# Shaping a minibinder for a Legionella protein

The target was a peptidase A2 domain-containing protein from Legionella.

Target sequence: MIRKIGLTTLLMTSLFSSNPALSAHENYLTPGVSISYELKPNSPELVTNVSWWPISAECTLGTEEGSTKISVLNSKKSVSINGSKLTPNQKIVLDVKDKQVLAILADSGAQVELINLGEKVIRATCMPLGPNLG

Starting binder: NEEAIIAIREMIQSMENQLEFLKKGLKKQLSPEKYEKQISAAEEYGEIKKKELLEIIKILEEQQ

In silico complex, binder last:
């Protein structure tokens, strides 16, 4: 028996319930799940697209600071942010403002580490969608 | 080749299970118009990937 199906099914179940799998990795992107993140100052958050599909998403950021910064490290596969493609191990720093929208495209299996470099919580509300619609 | 073929069929099943899960989740969260758009796109992408996997199975079967 090939174990890949069992592992894949487990990951899907965990993503739907958003429960035990999160204890090993902090956050997952799945198609069809609207999700809000809170990025605490200087607290790393890993976000992984665990689906078979590349995900297109739009995230609206909320901050009480006028302008703040988020560090983004593309640790696995590739992610594009507002049309700018990152490569594995590439790190960028984004200047962000309240109500800013980030257009995100994440390859299947892509992972990023996000670090809020500001002094107050940043809230991100994302609608992860299915395959790249663009 | 039989073990590889079984593994690929299991991958296809996993992909189909993910699509079913997506449909259930999106139907609860999206308007009918957005739901139709999202599901149509997801099904199109899934068919392309399934076709690729089936082609690999065909090649493996011809080697037997």
């Amino acid at each position: 028996m090939i174990r890949k199906i069992g592992l894949t099914t487990l990951l899907m179940t965990s993503l739907f319930s958003s429960n035990p799998a999160l204890s090993a990795h902090e956050n997952y992107l799945t198609p069809g799940v609207s999700i809000s993140y809170e990025l605490k100052p200087n607290s790393p958050e890993l976000v992984t697209n665990v689906s078979w599909w590349p995900i297109s998403a739009e995230c609206t950021l909320g901050t009480e600071e006028g302008s703040t910064k988020i560090s983004v490290l593309n640790s696995k596969k590739s992610v594009s942010i507002n049309g700018s493609k990152l490569t594995p191990n590439q790190k960028i720093v984004l200047d962000v403002k309240d109500k800013q929208v980030l257009a995100i495209l994440a390859d299947s299996g892509a992972q990023v580490e996000l670090i809020n470099l500001g002094e107050k919580v940043i809230r991100a509300t994302c609608m992860p969608l299915g395959p790249n619609l663009g | 080749n039989e073990e590889a073929i079984i593994a690929i069929r299991e991958m296809i099943q996993s992909m189909e299970n993910q699509l079913e899960f997506l449909k259930k989740g999106l139907k609860k969260q999206l308007s009918p118009e957005k739901y139709e758009k999202q599901i149509s796109a997801a099904e199109e992408y899934g068919e392309i990937k399934k076709k690729e996997l089936l082609e690999i199975i065909k090649i493996l079967e011809e080697q037997q």

Every structure and binding outcome here was predicted by computation, not measured.

## 1. Q18E + A42M + L53F

We began with a binder that had no reliable placement on the target, and so no contacts to describe. The first variant made Q18E in its first helix and A42M + L53F in its second.

Carrying these changes, the binder was predicted to attach far more firmly, and it became the running best. Its Glu18 hydrogen-bonded to target Ser51 and the backbone of Trp52. Binder Met42 lay against target Trp53, Gly130 and Pro131, with a hydrogen bond from its own backbone to Trp53, while binder Phe53 met target Trp52. Polar anchoring and nonpolar cover for the tryptophans probably worked together.

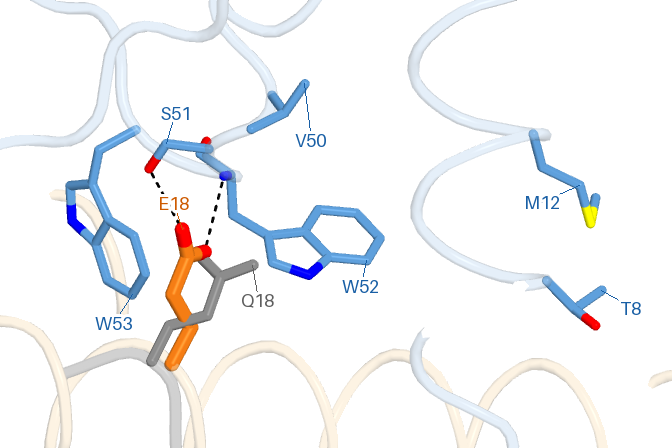
Q18E, with the old side chain gray, the new one orange, and target residues including Ser51, Trp52 and Trp53 blue. Throughout, dashed lines are the polar contacts of just the one model drawn; some don't hold up in repeat predictions, and the text doesn't count them.

## 2. L19Y + F21T + Y45F

Next came L19Y + F21T + Y45F. Binder Leu19 had rested on target Trp53, and binder Tyr45 on target Trp53 and Pro54. The binder's Phe21 had no regular partner.

The prediction classed this variant as strongly affinity-reducing. No dependable complex emerged, so we could only speculate that a bulkier residue at binder position 19 crowded the tryptophan.

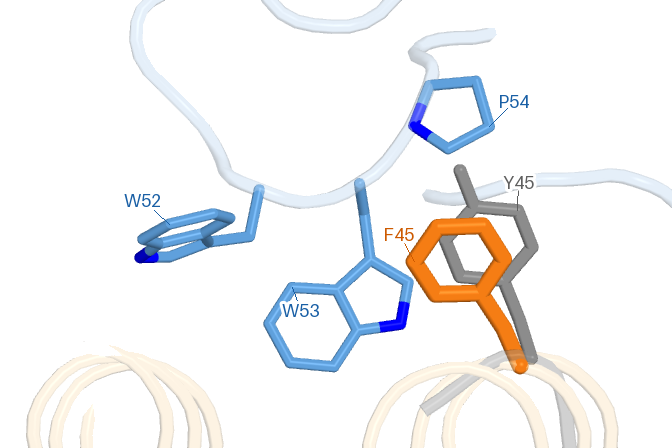
Y45F, laid onto the earlier design's pose, beside target Trp52, Trp53 and Pro54.

## 3. G25R + Q38F + G46A

Before G25R + Q38F + G46A, binder Gln38 had hydrogen-bonded to the target backbone at Gly130 and Pro131. Binder Gly25 and Gly46 had only grazed target Gly32 and Trp53, respectively.

In our computational screen, these changes were predicted to weaken binding. The new arginine reached target Val33, the phenylalanine met target Leu129 and Leu133, and the alanine stayed marginal. But phenylalanine could not replace glutamine's hydrogen bonds, and binder Leu26, Gln29 and Leu30 lost some packing. Either loss might have mattered.

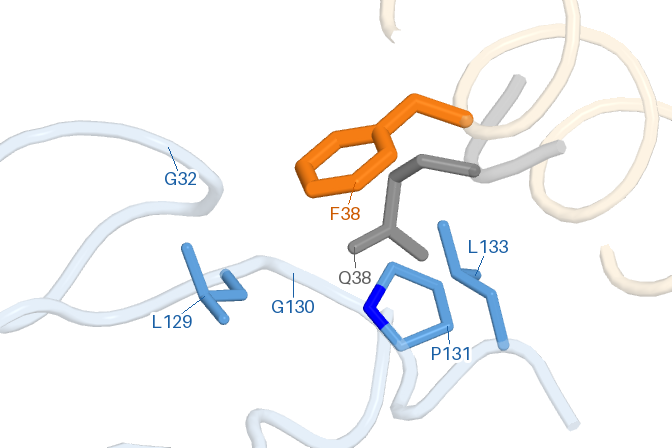
Q38F near target Leu129, Gly130, Pro131 and Leu133.

## 4. G25R + L26F + Y45W

G25R returned, now with L26F + Y45W. Binder Gly25 had brushed target Gly32, binder Leu26 had touched target Pro31 and Gly32, and binder Tyr45 had covered target Trp53 and Pro54.

Relative to the running best, the modelled interaction was stronger, and all three changes were carried forward. Binder Phe26 kept leucine's partners and added target Leu129, while binder Trp45 sat on target Pro54. Binder Arg25 and Gln29 hydrogen-bonded to the target backbone at Pro31 and Gly32, respectively. The phenylalanine plausibly helped by bridging separate stretches of the target, though its effect was not isolated.

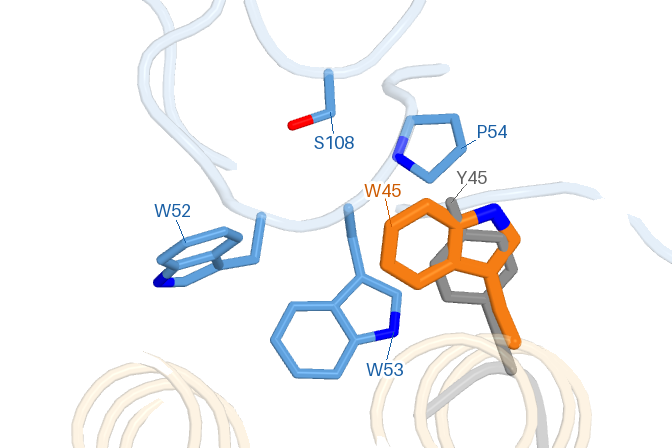
Y45W beside target Trp52, Trp53 and Pro54.

## 5. L22A + K51A

L22A + K51A shortened two side chains. Binder Leu22 had touched target Pro31, whereas binder Lys51 had made no lasting contact.

This variant was computed to be affinity-enhancing and became the running best. Neither alanine held on to the target, but binder Met42 now reached target Pro31. Perhaps trimming the leucine let the surfaces settle together; the contacts offered no fuller explanation.

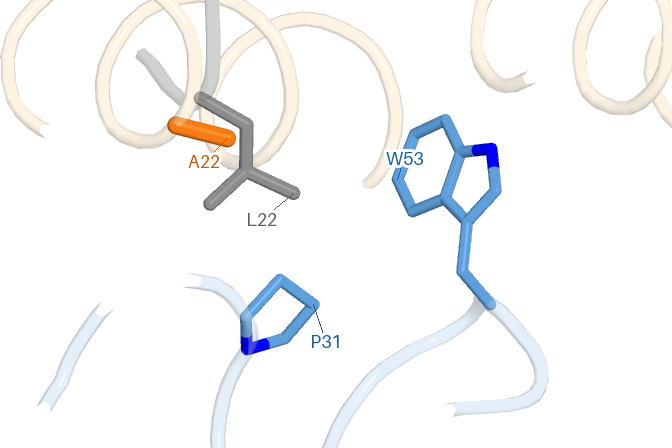
L22A with target Pro31 and Trp53.

## 6. R25N + A41S

Then came R25N + A41S. Binder Arg25 had hydrogen-bonded to the backbone of target Pro31 and lain along Gly32 and Val33. Binder Ala41 had touched target Pro131.

With these changes, the binder was expected to attach about as firmly, so the running best stood. The asparagine kept only target Gly32, while the serine hydrogen-bonded to the target backbone at Pro131 and Leu133. Gains may have offset losses, or neither mattered much.

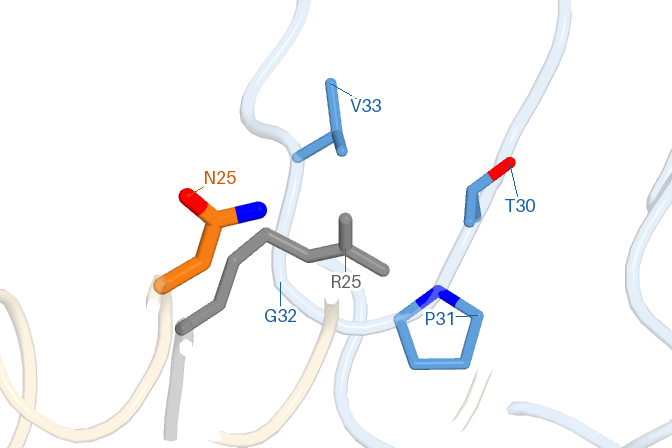
R25N beside target Pro31, Gly32 and Val33.

## 7. M11Q + E18N + K34E

M11Q + E18N + K34E replaced binder Met11, which lay on target Trp52, and binder Glu18, which hydrogen-bonded to target Ser51 and the Trp52 backbone. Binder Lys34 had no consistent partner.

Our screen predicted much weaker binding and could not place the binder reliably. Asparagine, shorter than glutamate and uncharged, may have failed to anchor the loop, although the other changes could have contributed.

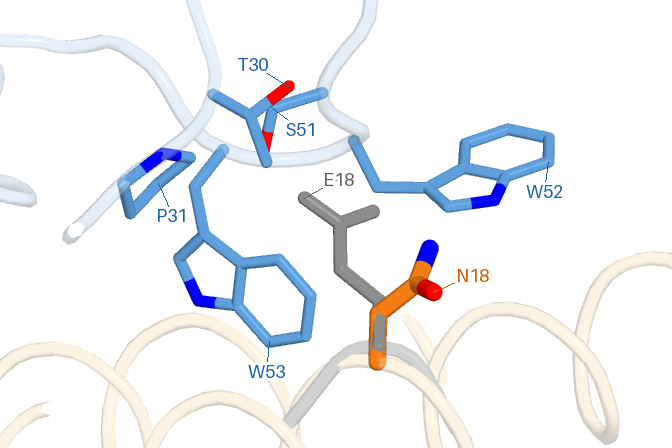
E18N, laid onto the earlier design's pose, near target Ser51, Trp52 and Trp53.

## 8. M11Q + L19R

M11Q + L19R altered the binder's Met11 and Leu19, which had leaned on target Trp52 and Trp53, respectively.

Compared with the running best, the predicted interaction was far weaker. Both new side chains still met their tryptophans, but the binder shifted, and its Glu18 lost the hydrogen bond to target Ser51. Polar replacements seemed to seat this helix less well, even while maintaining contact.

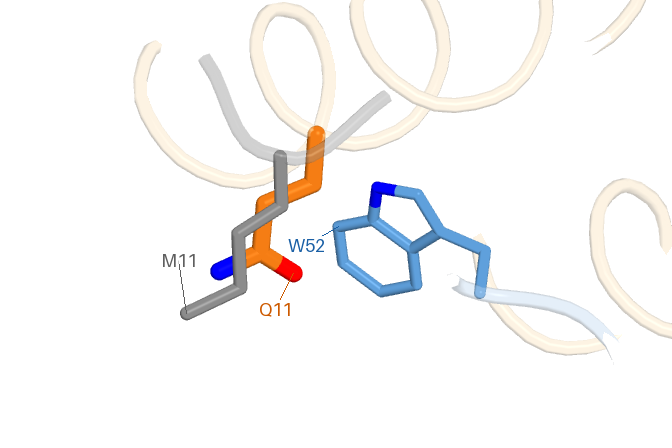
M11Q with target Trp52.

## 9. M11S + Q38H

With M11S + Q38H, we looked at binder Met11, on target Trp52, and binder Gln38, bonded to the target backbone at Gly130 and Pro131.

Carrying this pair, the binder was predicted to hold less firmly. The serine still touched target Trp52, though it offered less nonpolar surface. The histidine lay against target Leu129 without glutamine's hydrogen bonds. That echoed Q38F and suggested that packing there was a poor substitute.

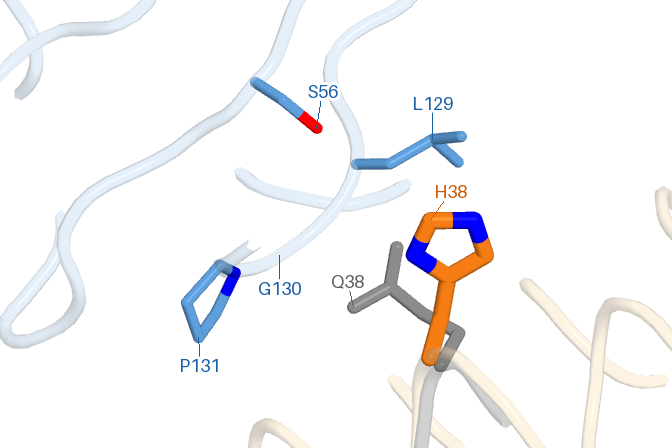
Q38H, with the old binder laid onto the new pose, near target Leu129, Gly130 and Pro131.

## 10. E18H + F26Y + Q29I

Before E18H + F26Y + Q29I, binder Glu18 had gripped the target loop from Ser51 to Trp53. Binder Phe26 had spanned target Pro31, Gly32 and Leu129, and binder Gln29 had hydrogen-bonded to that glycine's backbone.

The computed verdict was strongly affinity-reducing, with no trustworthy arrangement of the pair. As with E18N, losing glutamate was a plausible cause, but the added hydroxyl and the lost amide were also suspects.

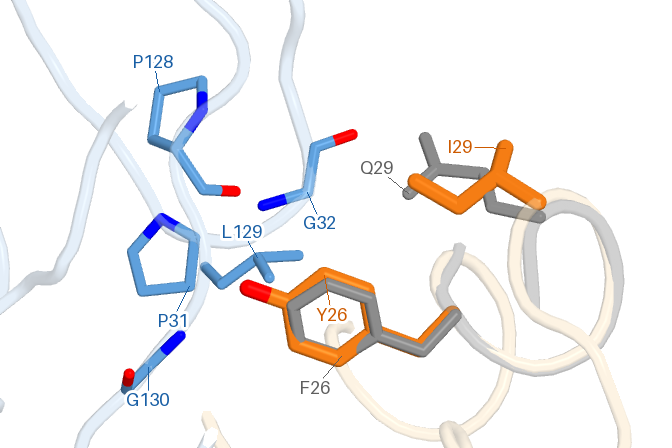
F26Y + Q29I, laid onto the earlier design's pose, near target Pro31, Gly32 and Leu129.

## 11. R25L + Q29D

R25L + Q29D replaced binder Arg25 and Gln29, which had hydrogen-bonded to the target backbone at Pro31 and Gly32, respectively.

In the screen, binding was predicted to remain essentially unchanged, and the running best stayed. The leucine covered target Gly32 and Val33, while the aspartate only skimmed target Gly32 and Met127. The hydrogen bonds had gone, so they apparently contributed little, consistent with R25N.

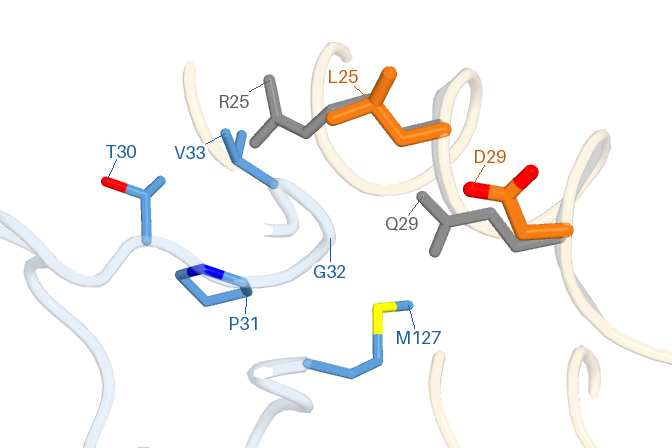
R25L + Q29D beside target Pro31, Gly32, Val33 and Met127.

## 12. M11K + F26K

M11K + F26K put lysines where binder Met11 had met target Trp52 and binder Phe26 had met target Pro31, Gly32 and Leu129.

Against the running best, the modelled interaction was much weaker, and the binder's position became uncertain. Burying charges against these largely nonpolar patches probably cost too much, since charged groups give up water reluctantly.

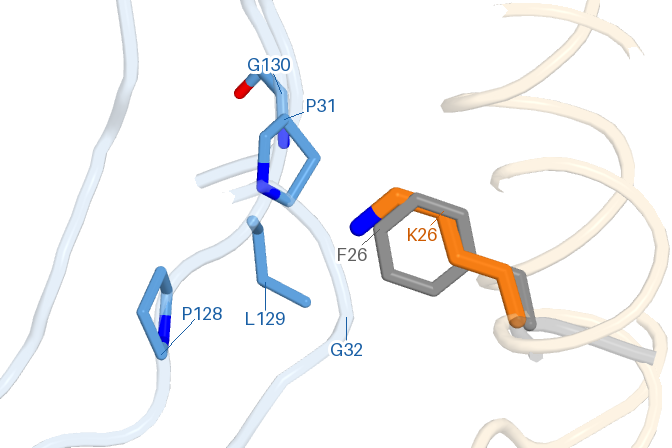
F26K, laid onto the earlier design's pose, near target Pro31, Gly32 and Leu129.

## 13. Q38Y + M42Q + W45Y

Q38Y + M42Q + W45Y took us to the second helix. Binder Gln38 had bonded to the target backbone at Gly130 and Pro131. Binder Met42 and Trp45 had shared target Trp53 and Pro131, also touching target Pro31 and Pro54, respectively.

So changed, the binder was expected to attach far less firmly, and no convincing complex formed. A polar amide and a smaller ring may have suited the target's tryptophan and prolines poorly, while tyrosine may not have reproduced glutamine's bonds.

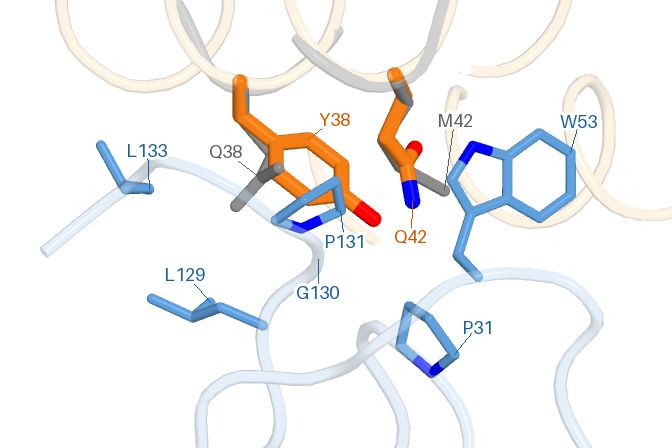
Q38Y + M42Q, laid onto the earlier design's pose, near target Pro31, Trp53, Gly130 and Pro131.

## 14. L19E + F26H + F53P

L19E + F26H + F53P removed binder Leu19 from target Trp53, binder Phe26 from target Pro31, Gly32 and Leu129, and binder Phe53 from target Trp52.

This variant was predicted to be sharply affinity-reducing, with no placement we could trust. The first two changes brought polarity to nonpolar contacts, and proline, lacking a backbone amide hydrogen, might also have disrupted the second helix.

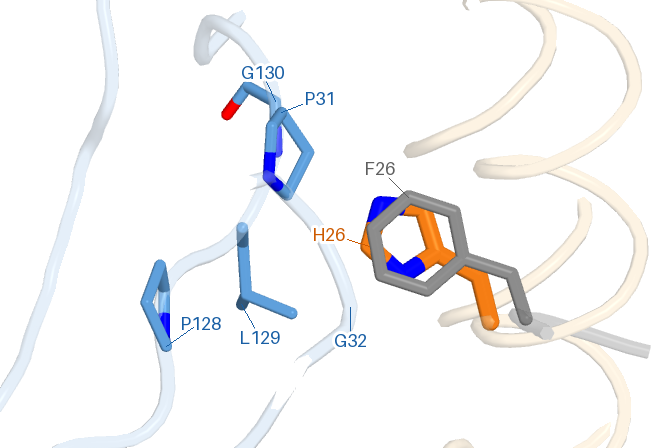
F26H with target Pro31, Gly32 and Leu129.

## 15. M15L + F26M + L30V

M15L + F26M + L30V exchanged nonpolar residues for others. Binder Met15 had touched target Trp52, and binder Phe26 target Pro31, Gly32 and Leu129. Leu30, in the binder's loop, had no stable contact.

Our screen predicted weaker binding. The methionine kept phenylalanine's partners, the valine reached target Leu129, and the leucine met target Trp52 and Trp53. However, binder Glu18 let go of target Ser51, and binder Gln29 lost packing against target Gly32. The added contacts apparently did not compensate.

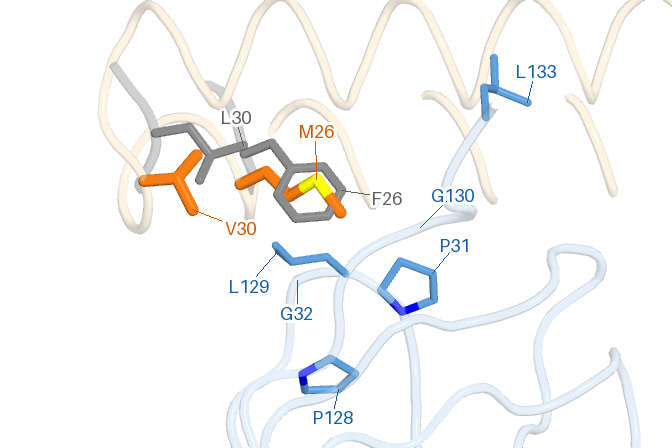
F26M + L30V near target Pro31, Gly32 and Leu129.

## 16. R25M + F26I + F53Q

Before R25M + F26I + F53Q, binder Arg25 had run along target Pro31 to Val33, binder Phe26 had bridged that loop and target Leu129, and binder Phe53 had covered target Trp52.

Relative to the running best, the computed interaction was far weaker. The methionine retained target Gly32, the isoleucine hardly reached target Gly32 and Leu129, and the glutamine found no steady partner. Because the arginine had seemed replaceable, the missing aromatic rings were the likelier cause.

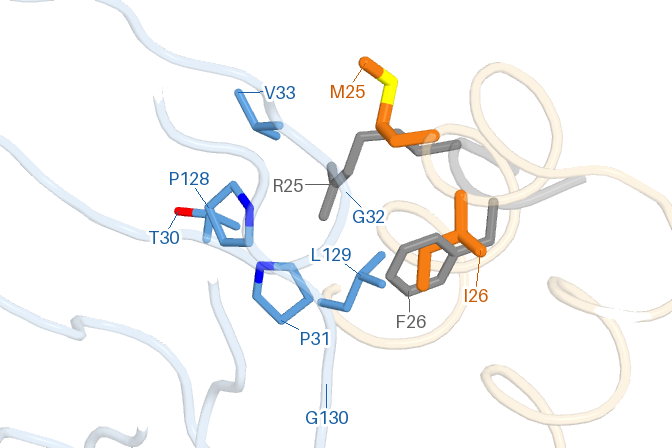
R25M + F26I beside target Pro31, Gly32, Val33 and Leu129.

## 17. Q29K + M42Y + G46F

Q29K + M42Y + G46F affected binder Gln29, bonded to target Gly32; binder Met42, nestled among target Pro31, Trp53 and Pro131; and binder Gly46, just within reach of that tryptophan.

With these changes, the binder was predicted to attach much less firmly and had no well-defined position. The new rings may have filled the space that target Trp53 needed.

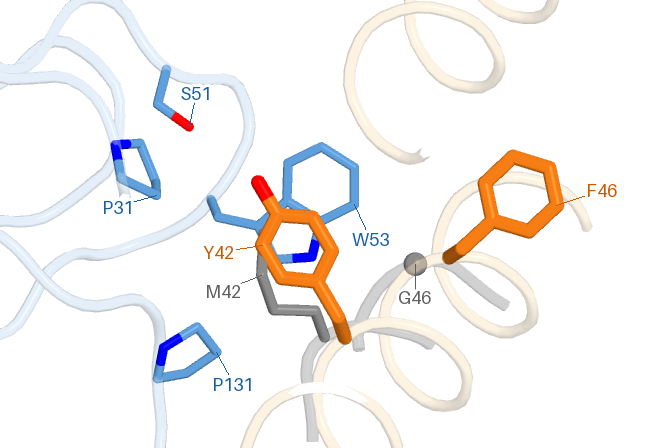
M42Y + G46F, laid onto the earlier design's pose, near target Pro31, Trp53 and Pro131.

## 18. M15V + Q38R

M15V + Q38R replaced binder Met15, on target Trp52, and binder Gln38, bonded to the target backbone at Gly130 and Pro131.

The prediction classed this pair as strongly affinity-reducing. The arginine preserved those hydrogen bonds, and the valine touched target Trp52 and Trp53. Yet binder Glu18 lost its bonds to target Ser51 and the Trp52 backbone. As with M15L, a branched side chain one helical turn away may have dislodged the glutamate.

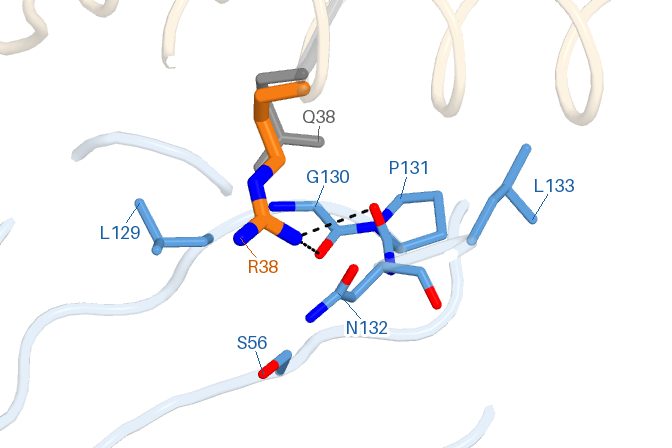
Q38R near target Leu129, Gly130, Pro131 and Asn132.

## What the predictions favored

The best design overall was variant 5, which had accumulated Q18E + L22A + G25R + L26F + A42M + Y45W + K51A + L53F. It was predicted to bind far better than the start, through a confidently modelled interface.

Final binder: NEEAIIAIREMIQSMENELEFAKKRFKKQLSPEKYEKQISAMEEWGEIKKAEFLEIIKILEEQQ

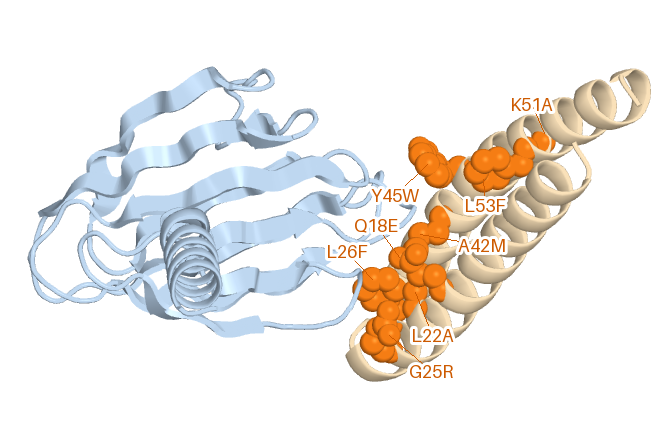
The whole final complex, with the target pale blue, the binder pale orange, and side chains that differ from the start as orange spheres.

So what did this target want? Changes always came in groups, so these lessons were inferences. The predictions favored glutamate at binder position 18, hydrogen-bonded to target Ser51 and the Trp52 backbone, with nonpolar cover nearby. Binder Met11, Met15 and Phe53 surrounded target Trp52, to which binder Ser14 hydrogen-bonded, while binder Leu19, Met42 and Trp45 enclosed target Trp53.

They also favored binder Phe26 across target Pro31, Gly32 and Leu129, binder Gln38 against the target backbone at Gly130 and Pro131, and small residues at binder positions 22 and 46. Binder positions 25, 29 and 41 tolerated some variation.

They disfavored polar or charged replacements in the nonpolar patches, bulky rings at binder positions 42 and 46, and extra packing that came at the expense of the hydrogen bonds made by the binder's Glu18 or Gln38.